The starting design was a helical minibinder of 86 residues, modelled against the YjbR protein from Actinomycetes.

Target sequence: MSATGDDVRAYALSLAETSEQFAWGMPIFRVAGKLFLTLPENETSMAVRCPAVDRDELVVAEPEKFWIAAHEANNPWVRVRLAALDDRDELEAIVLDSWRQAAPRHLLDDAE

Starting binder sequence: MRELLREIFRELKRLYDELAGVSRSDREEVRRKIREIKELLERYAPYIPAVRRAARFLARHPGLPPRWVLAGVWYLMRELKREIRR

In silico complex, binder last:
Amino acid sequence: MSATGDDVRAYALSLAETSEQFAWGMPIFRVAGKLFLTLPENETSMAVRCPAVDRDELVVAEPEKFWIAAHEANNPWVRVRLAALDDRDELEAIVLDSWRQAAPRHLLDDAE
Amino acid sequence: MRELLREIFRELKRLYDELAGVSRSDREEVRRKIREIKELLERYAPYIPAVRRAARFLARHPGLPPRWVLAGVWYLMRELKREIRR
């Protein structure tokens, strides 16, 4: 499947307390005010929160899907090429994981 | 149906907590726990559409890192909990 910015946007906005705004020349998404997702490069990629250890392994394993932007090398973010994603469930898992890293505790406690 | 959903939730919660507690560097244990989650989902997939969708996802993505497996399982647990409360 070739995922698009609209697919990302639709899923992100389905998550609790998530809002979209335009900043830095691109759509960005916050959960309860905390940034967790951006759609750079005319929405052909997304940037998501990802711990450095996990990010480095992803880039090695699947360089067609994942990379590190130069200005984000010291921050726990990974870039994702949307057209390279295999299906919607993969897209959703990646976005959800980023949202979970930024979300306030009361949103995370509901599943426990 | 409600009791079945509770049973699935309890088993899934246990496996979720176990996987979350495994050191990322212990690759064999990570793979073993992900396999256990897959087997649970496959067992109940015939009965619950949300579980079937999750089972298919894990089957199509055998190399998925544990943090994304955990995110997907977390979401499924939320869906099950909402169904139980309905």

The binder presented helices 3 and 4 and nearby loops to a largely acidic surface. Its R24, R27 and R67 paired with acids among the target's D54, E57 and D97, while its R53 and R60 paired with those among D87, D89 and E92. Binder W68 and W74 lay against more hydrophobic patches, around target L58 and L96 respectively. All structures and binding outcomes described here were computed, and none was measured. Each trial was compared with the parent sequence, meaning the best design up to that point.

## Trial 1: F57Y

F57Y against the parent sequence gave the predicted binding advantage to the parent. Tyrosine touched the same target residues as phenylalanine, D89, E90 and A93, but binder R53 lost its salt bridges to target D89 and E92. The added hydroxyl may have disturbed this acidic neighbourhood.

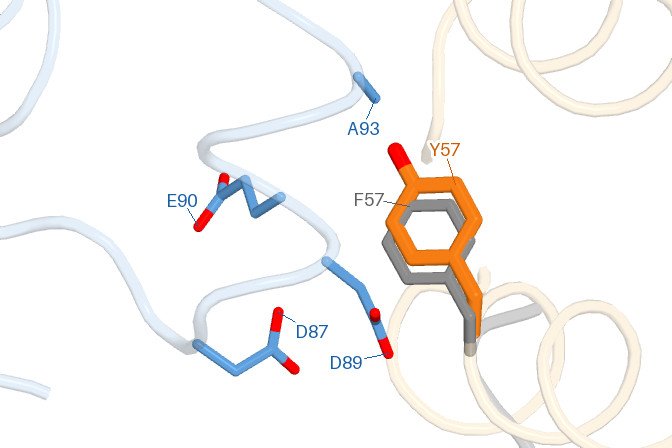
F57Y is shown beside target D87, D89, E90 and A93, with the old side chain in gray, the new one in orange and target residues in blue. Each close-up shows one of several predicted models, with close polar atoms joined by dashes; the text goes by what most predictions agree on, which may be fewer bonds.

## Trial 2: R60H/R78N

R60H/R78N weakened predicted binding. Histidine, shorter and mostly uncharged, gave up the salt bridge from R60 to target D87, and asparagine lost the contact R78 had made with target A111. Binder R53 also lost its salt bridges, and binder F57 left target E90. The cost could not be divided between the mutations.

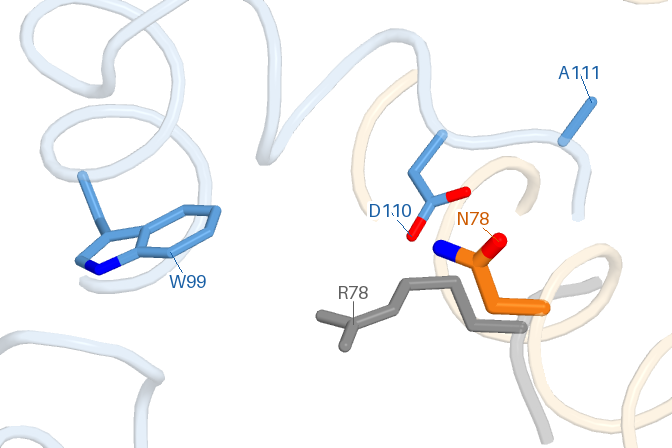
R78N is shown with target W99, D110 and A111.

## Trial 3: F57Y/K81R

Predicted affinity following F57Y/K81R turned out lower. Y57 again kept the contacts of phenylalanine. In helix 4, K81 had hydrogen-bonded to the backbone of target D110, whereas arginine bonded to the backbone of E112 and lay against A111 and E112. This time the R53 salt bridges survived, so the contacts offered no clear explanation.

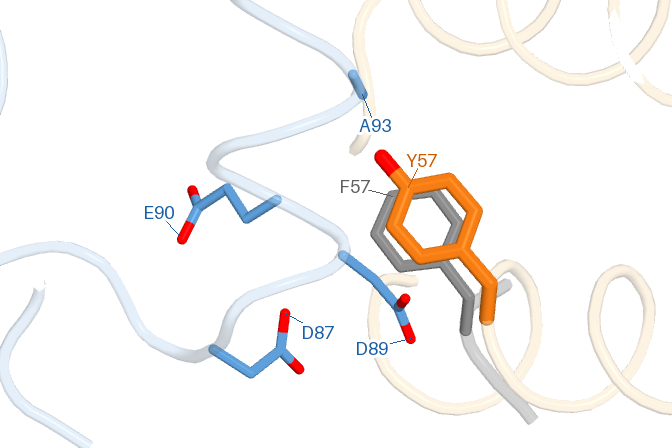
F57Y is shown among target D87, D89, E90 and A93.

## Trial 4: E79A

E79A registered as essentially neutral for predicted affinity. Neither glutamate nor alanine at this helix 4 position made lasting contact with the target, which probably explains why removing the charge mattered so little. The mutation was not kept.

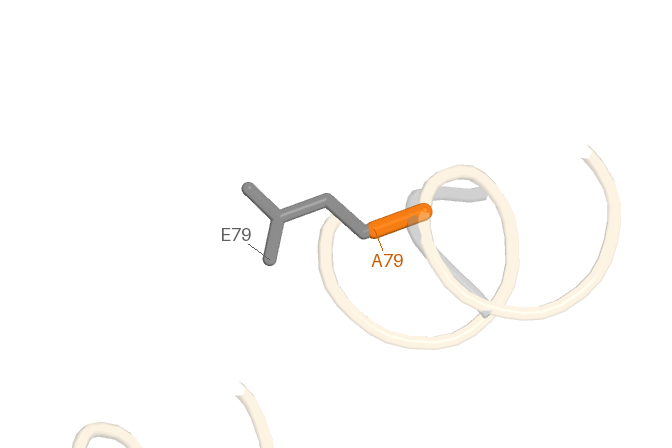
E79A is shown with no target residue near enough to be drawn.

## Trial 5: K13Y/R53P/F57I

Introducing K13Y/R53P/F57I into the binder sharply lowered its predicted affinity. Tyrosine only grazed target E112, where K13 had rested. Proline removed the salt bridges from R53 to target D89 and E92, and isoleucine retained target D89 but lost E90 and A93. Binder W74 also left target L96. Proline lacks a backbone amide hydrogen and may have distorted helix 3, although no mutation here was tested alone.

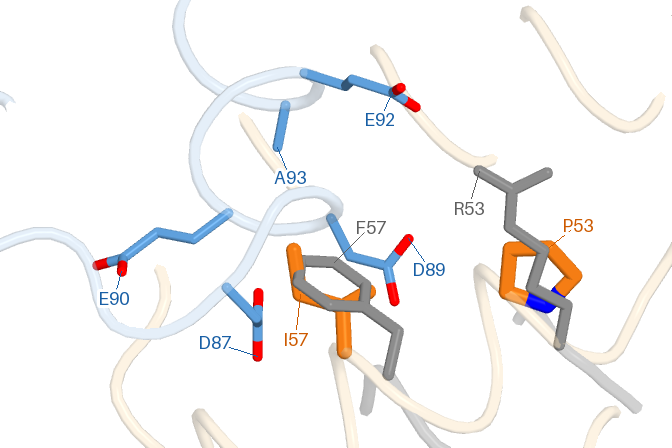
F57I and R53P are shown with target D87, D89, E90, E92 and A93.

## Trial 6: R78W

With the parent sequence as the baseline, R78W lowered predicted affinity. The indole lay against target D110 instead of A111. Farther away, binder R53 lost its salt bridges and binder F57 lost target E90, as in trial 2. Altering this part of helix 4 may have shifted how helix 3 sat on the target.

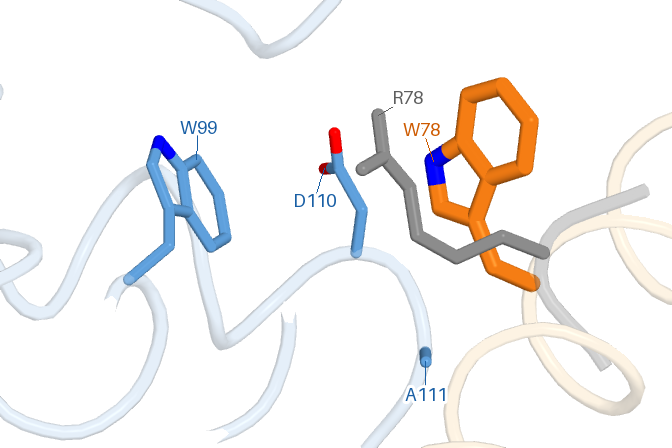
R78W is shown beside target W99, D110 and A111.

## Trial 7: R78V/K81R/R82H

R78V/K81R/R82H and the parent sequence roughly tied in predicted binding. Valine kept target A111 and added D110. R81 traded the backbone hydrogen bond to target D110 for bonds to A111 and E112, while position 82 stayed clear of the target. The backbone of binder L70 gained a hydrogen bond to target R100. Arginine at 78 thus appeared replaceable in this combination, but the parent was retained.

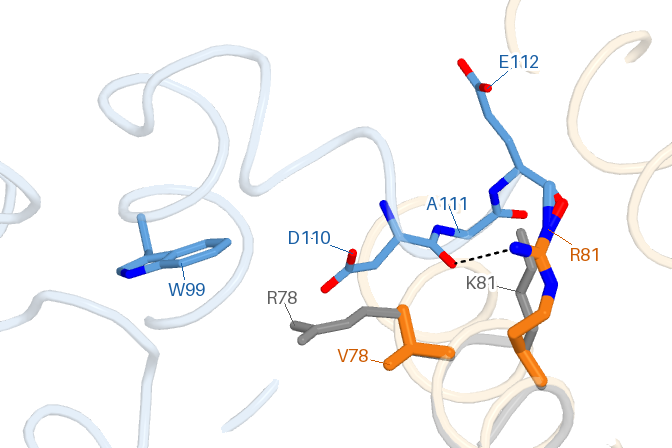
K81R and R78V are shown with target W99, D110, A111 and E112.

## Trial 8: F57Y/W68Y

F57Y/W68Y improved predicted binding. Y57 kept its usual neighbours. At 68, tyrosine preserved tryptophan's contacts with target L58, I94 and D97, but exchanged F66 for A93. This variant differed from that of trial 1 only by W68Y, so the smaller ring evidently helped when Y57 was present, perhaps by settling more easily between the target helices. W68Y was not tested alone, and both mutations entered the parent sequence.

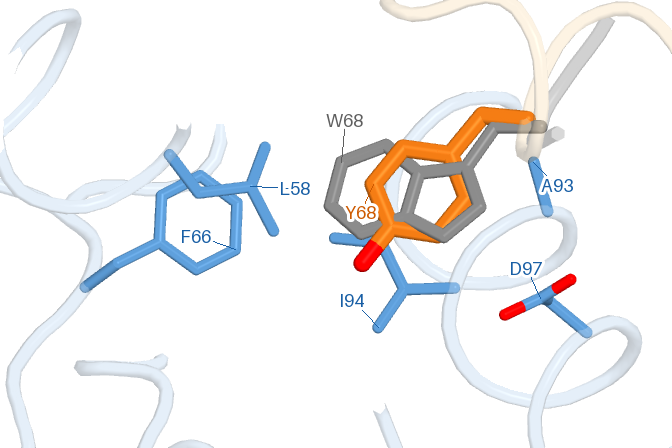
W68Y is shown among target L58, F66, A93, I94 and D97.

## Trial 9: R56K

Predicted affinity following R56K was essentially unchanged. In the new parent, R56 in helix 3 formed a salt bridge with target D89, which the shorter lysine did not maintain. That pairing apparently contributed little, possibly because lysine still supplied positive charge nearby. R56 was retained.

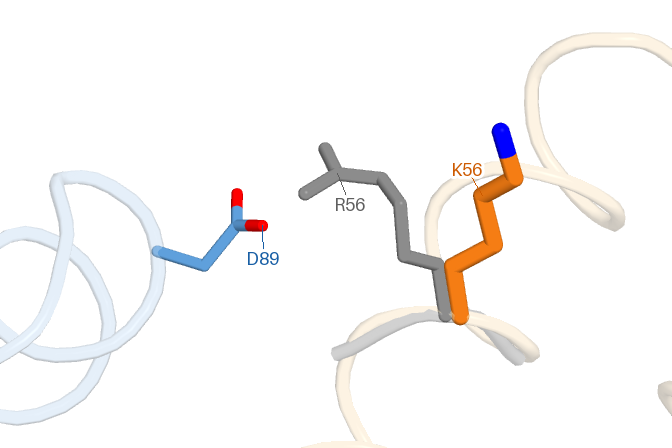
R56K is shown beside target D89.

## Trial 10: K13I/Y16R/R27K

K13I/Y16R/R27K registered as a loss in predicted affinity. In helix 1, isoleucine lost the contact of K13 with target E112, and R16 replaced tyrosine's hydrogen bond to target R100 with a salt bridge to E112. In helix 2, K27 formed a salt bridge with target E57, which R27 had only brushed in this parent. Target A111 passed from binder R78 to binder K81. New salt bridges were therefore no guarantee of improvement, though the responsible mutation remained unidentified.

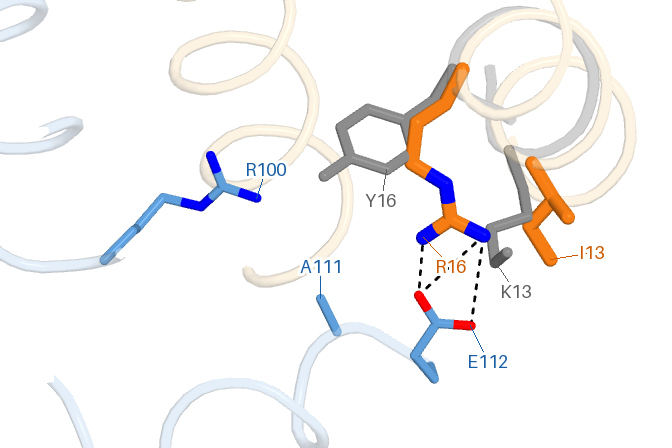
Y16R and K13I are shown with target R100, A111 and E112.

## Trial 11: R85K

Introducing R85K into the binder left its predicted affinity about the same. Neither side chain at the end of helix 4 engaged the target consistently, and the positive charge was conserved, so there was probably little to gain or lose. The parent stood.

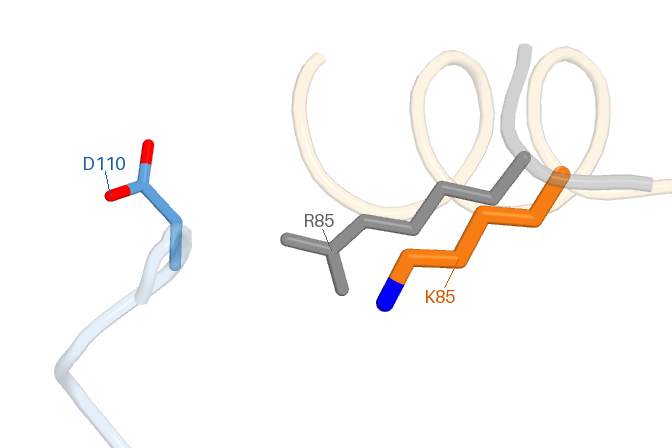
R85K is shown with target D110.

## Trial 12: K81R

With the parent sequence as the baseline, K81R kept predicted affinity roughly level. Arginine rested against target D110 but lacked lysine's hydrogen bond to its backbone. Together with trials 3 and 7, this suggested that the target's C-terminal residues could accommodate a basic side chain in several ways without rewarding arginine. K81 was retained.

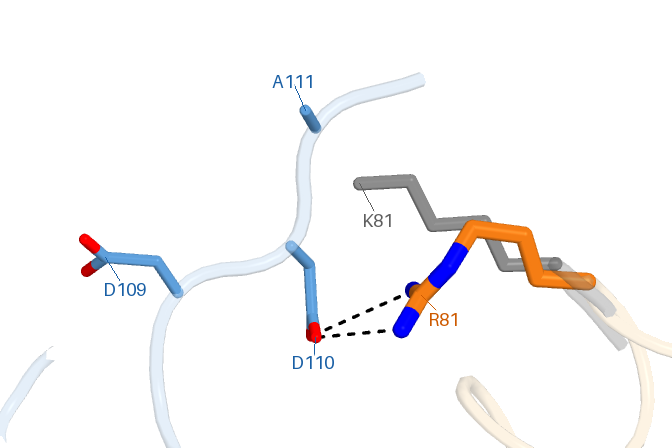
K81R is shown beside target D109, D110 and A111.

## Trial 13: R24E

R24E against the parent sequence left the predicted binding advantage with the parent. From the loop after helix 1, R24 had lain against target V53 and D54 and formed salt bridges with D54 and E57. Glutamate placed a negative charge beside those same acids, most likely turning attraction into repulsion.

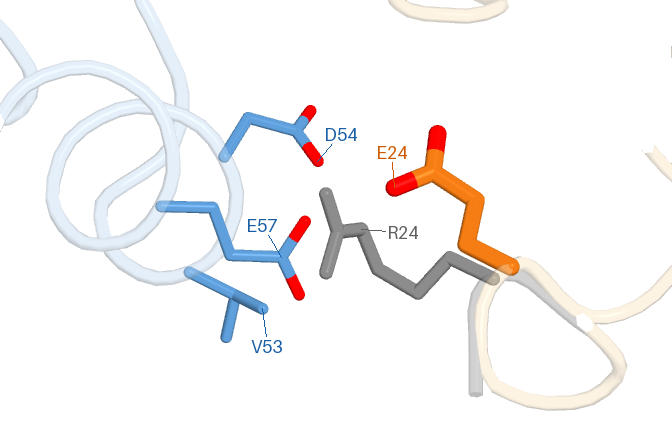
R24E is shown with target V53, D54 and E57.

## Trial 14: R67L

R67L greatly weakened predicted binding. Near the start of helix 4, arginine had touched target P51 and formed salt bridges with D54 and D97. Leucine still touched both aspartates but could not balance their charge, which probably explains much of the loss. Binder Y57, H61 and A71 also lost target A93, E90 and L96, respectively. New contacts from binder Y68 to target F66 and binder R78 to target D110 did not compensate.

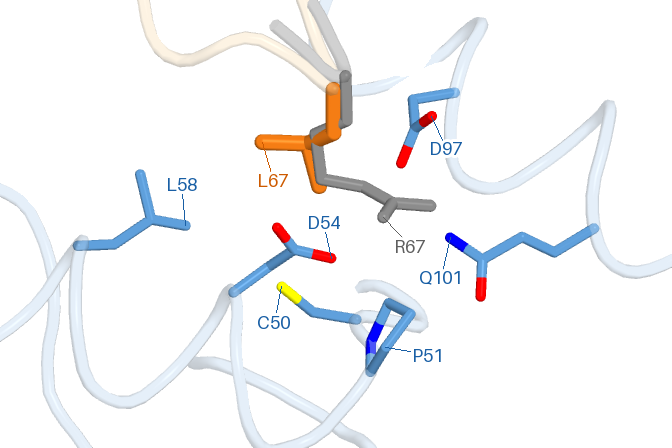
R67L is shown among target C50, P51, D54, L58, D97 and Q101.

## Trial 15: R24K

Predicted affinity following R24K turned out about the same. Lysine held the salt bridge to target D54 while giving up V53 and E57. Read beside trial 13, this suggested that the sign of the charge mattered more than arginine's full set of contacts. R24 stayed in the parent.

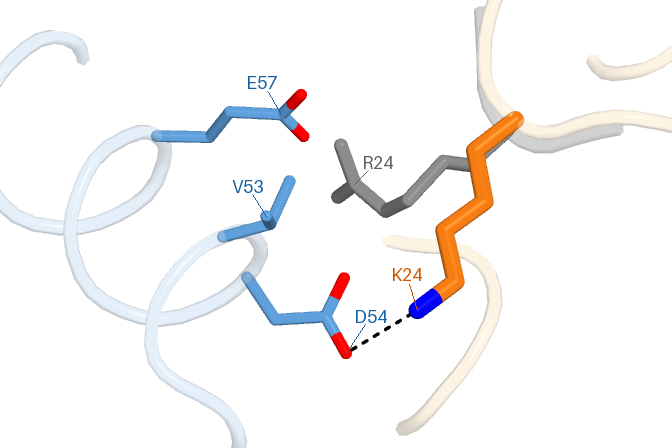
R24K is shown with target V53, D54 and E57.

## Trial 16: P65L

P65L registered as a gain in predicted affinity. In the loop before helix 4, proline had touched only target L58. Leucine kept that contact and extended to D54 and E57. Its longer nonpolar side chain probably covered more of this target helix, including the hydrocarbon portions of the acidic residues. The mutation joined the parent sequence.

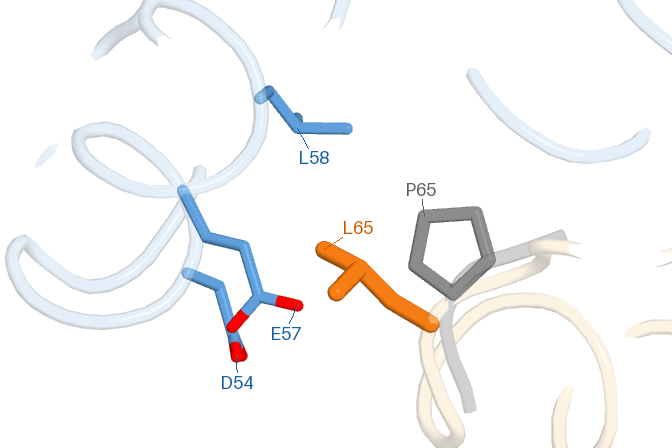
P65L is shown beside target D54, E57 and L58.

## Trial 17: F9R/G72P/Y75D

Introducing F9R/G72P/Y75D into the binder raised its predicted affinity. Neither F9 in helix 1 nor G72 in helix 4 had engaged the target. R9 now hydrogen-bonded to the backbone of target A111, and P72 rested against target A93. Aspartate at 75 kept tyrosine's contact with target L96. The new contacts may have outweighed the usual cost of proline within a helix, but no mutation could be credited individually. All three were carried forward.

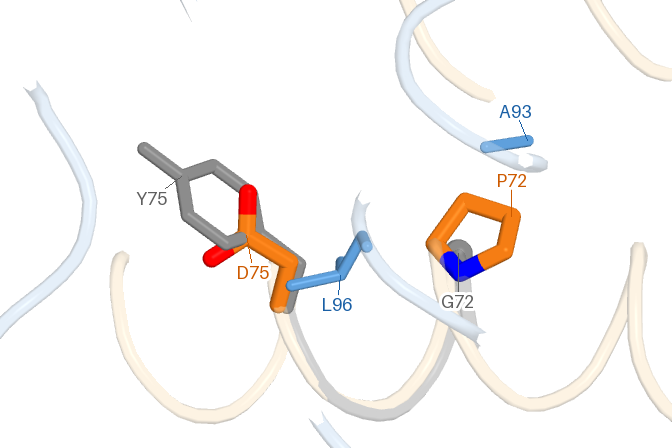
Y75D and G72P are shown with target A93 and L96.

## What the target wants

The best design carried F9R/F57Y/P65L/W68Y/G72P/Y75D. It was predicted to bind far better than the starting design, and its interface was modelled with confidence.

Final binder sequence: MRELLREIRRELKRLYDELAGVSRSDREEVRRKIREIKELLERYAPYIPAVRRAARYLARHPGLLPRYVLAPVWDLMRELKREIRR

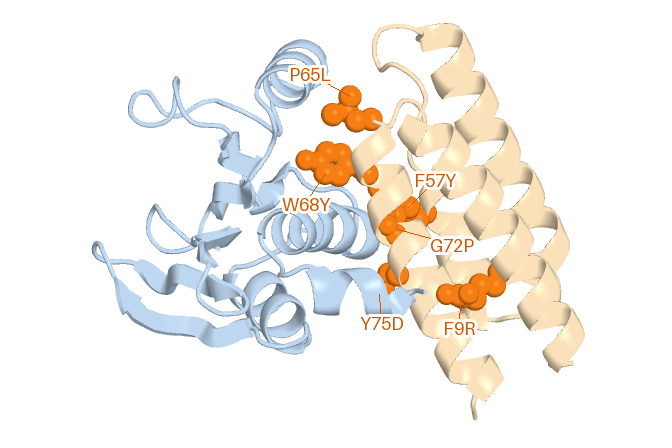
The whole final complex is shown with the target in pale blue, the binder in pale orange and side chains that differ from the start as orange spheres.

The predictions favor positive charge facing the target's D54, E57 and D97. Arginine at binder position 67 had the strongest support, while position 24 accepted arginine or lysine. Binder R53 paired with target D89 and E92, and every variant that lost those bridges fared worse, although each had other changes too.

Around target L58 and I94, the predictions favor leucine at binder position 65 and tyrosine at 68, the latter tested only alongside Y57. Binder W74 against target L96, W99 and L108, H61 beside target D87, and A71 beside target L96 persisted in the final interface but were never varied. R9, P72 and D75 are supported only as a set. Binder positions 56, 79, 81 and 85 tolerated the substitutions tried singly.

The predictions argue against an acid at binder position 24, a nonpolar replacement for R67, tryptophan at 78, Y57 while W68 remains, and the combination that put proline at 53. They favor designs that preserve the charge pairing at the target's aspartates while fitting its neighbouring hydrophobic surface more closely.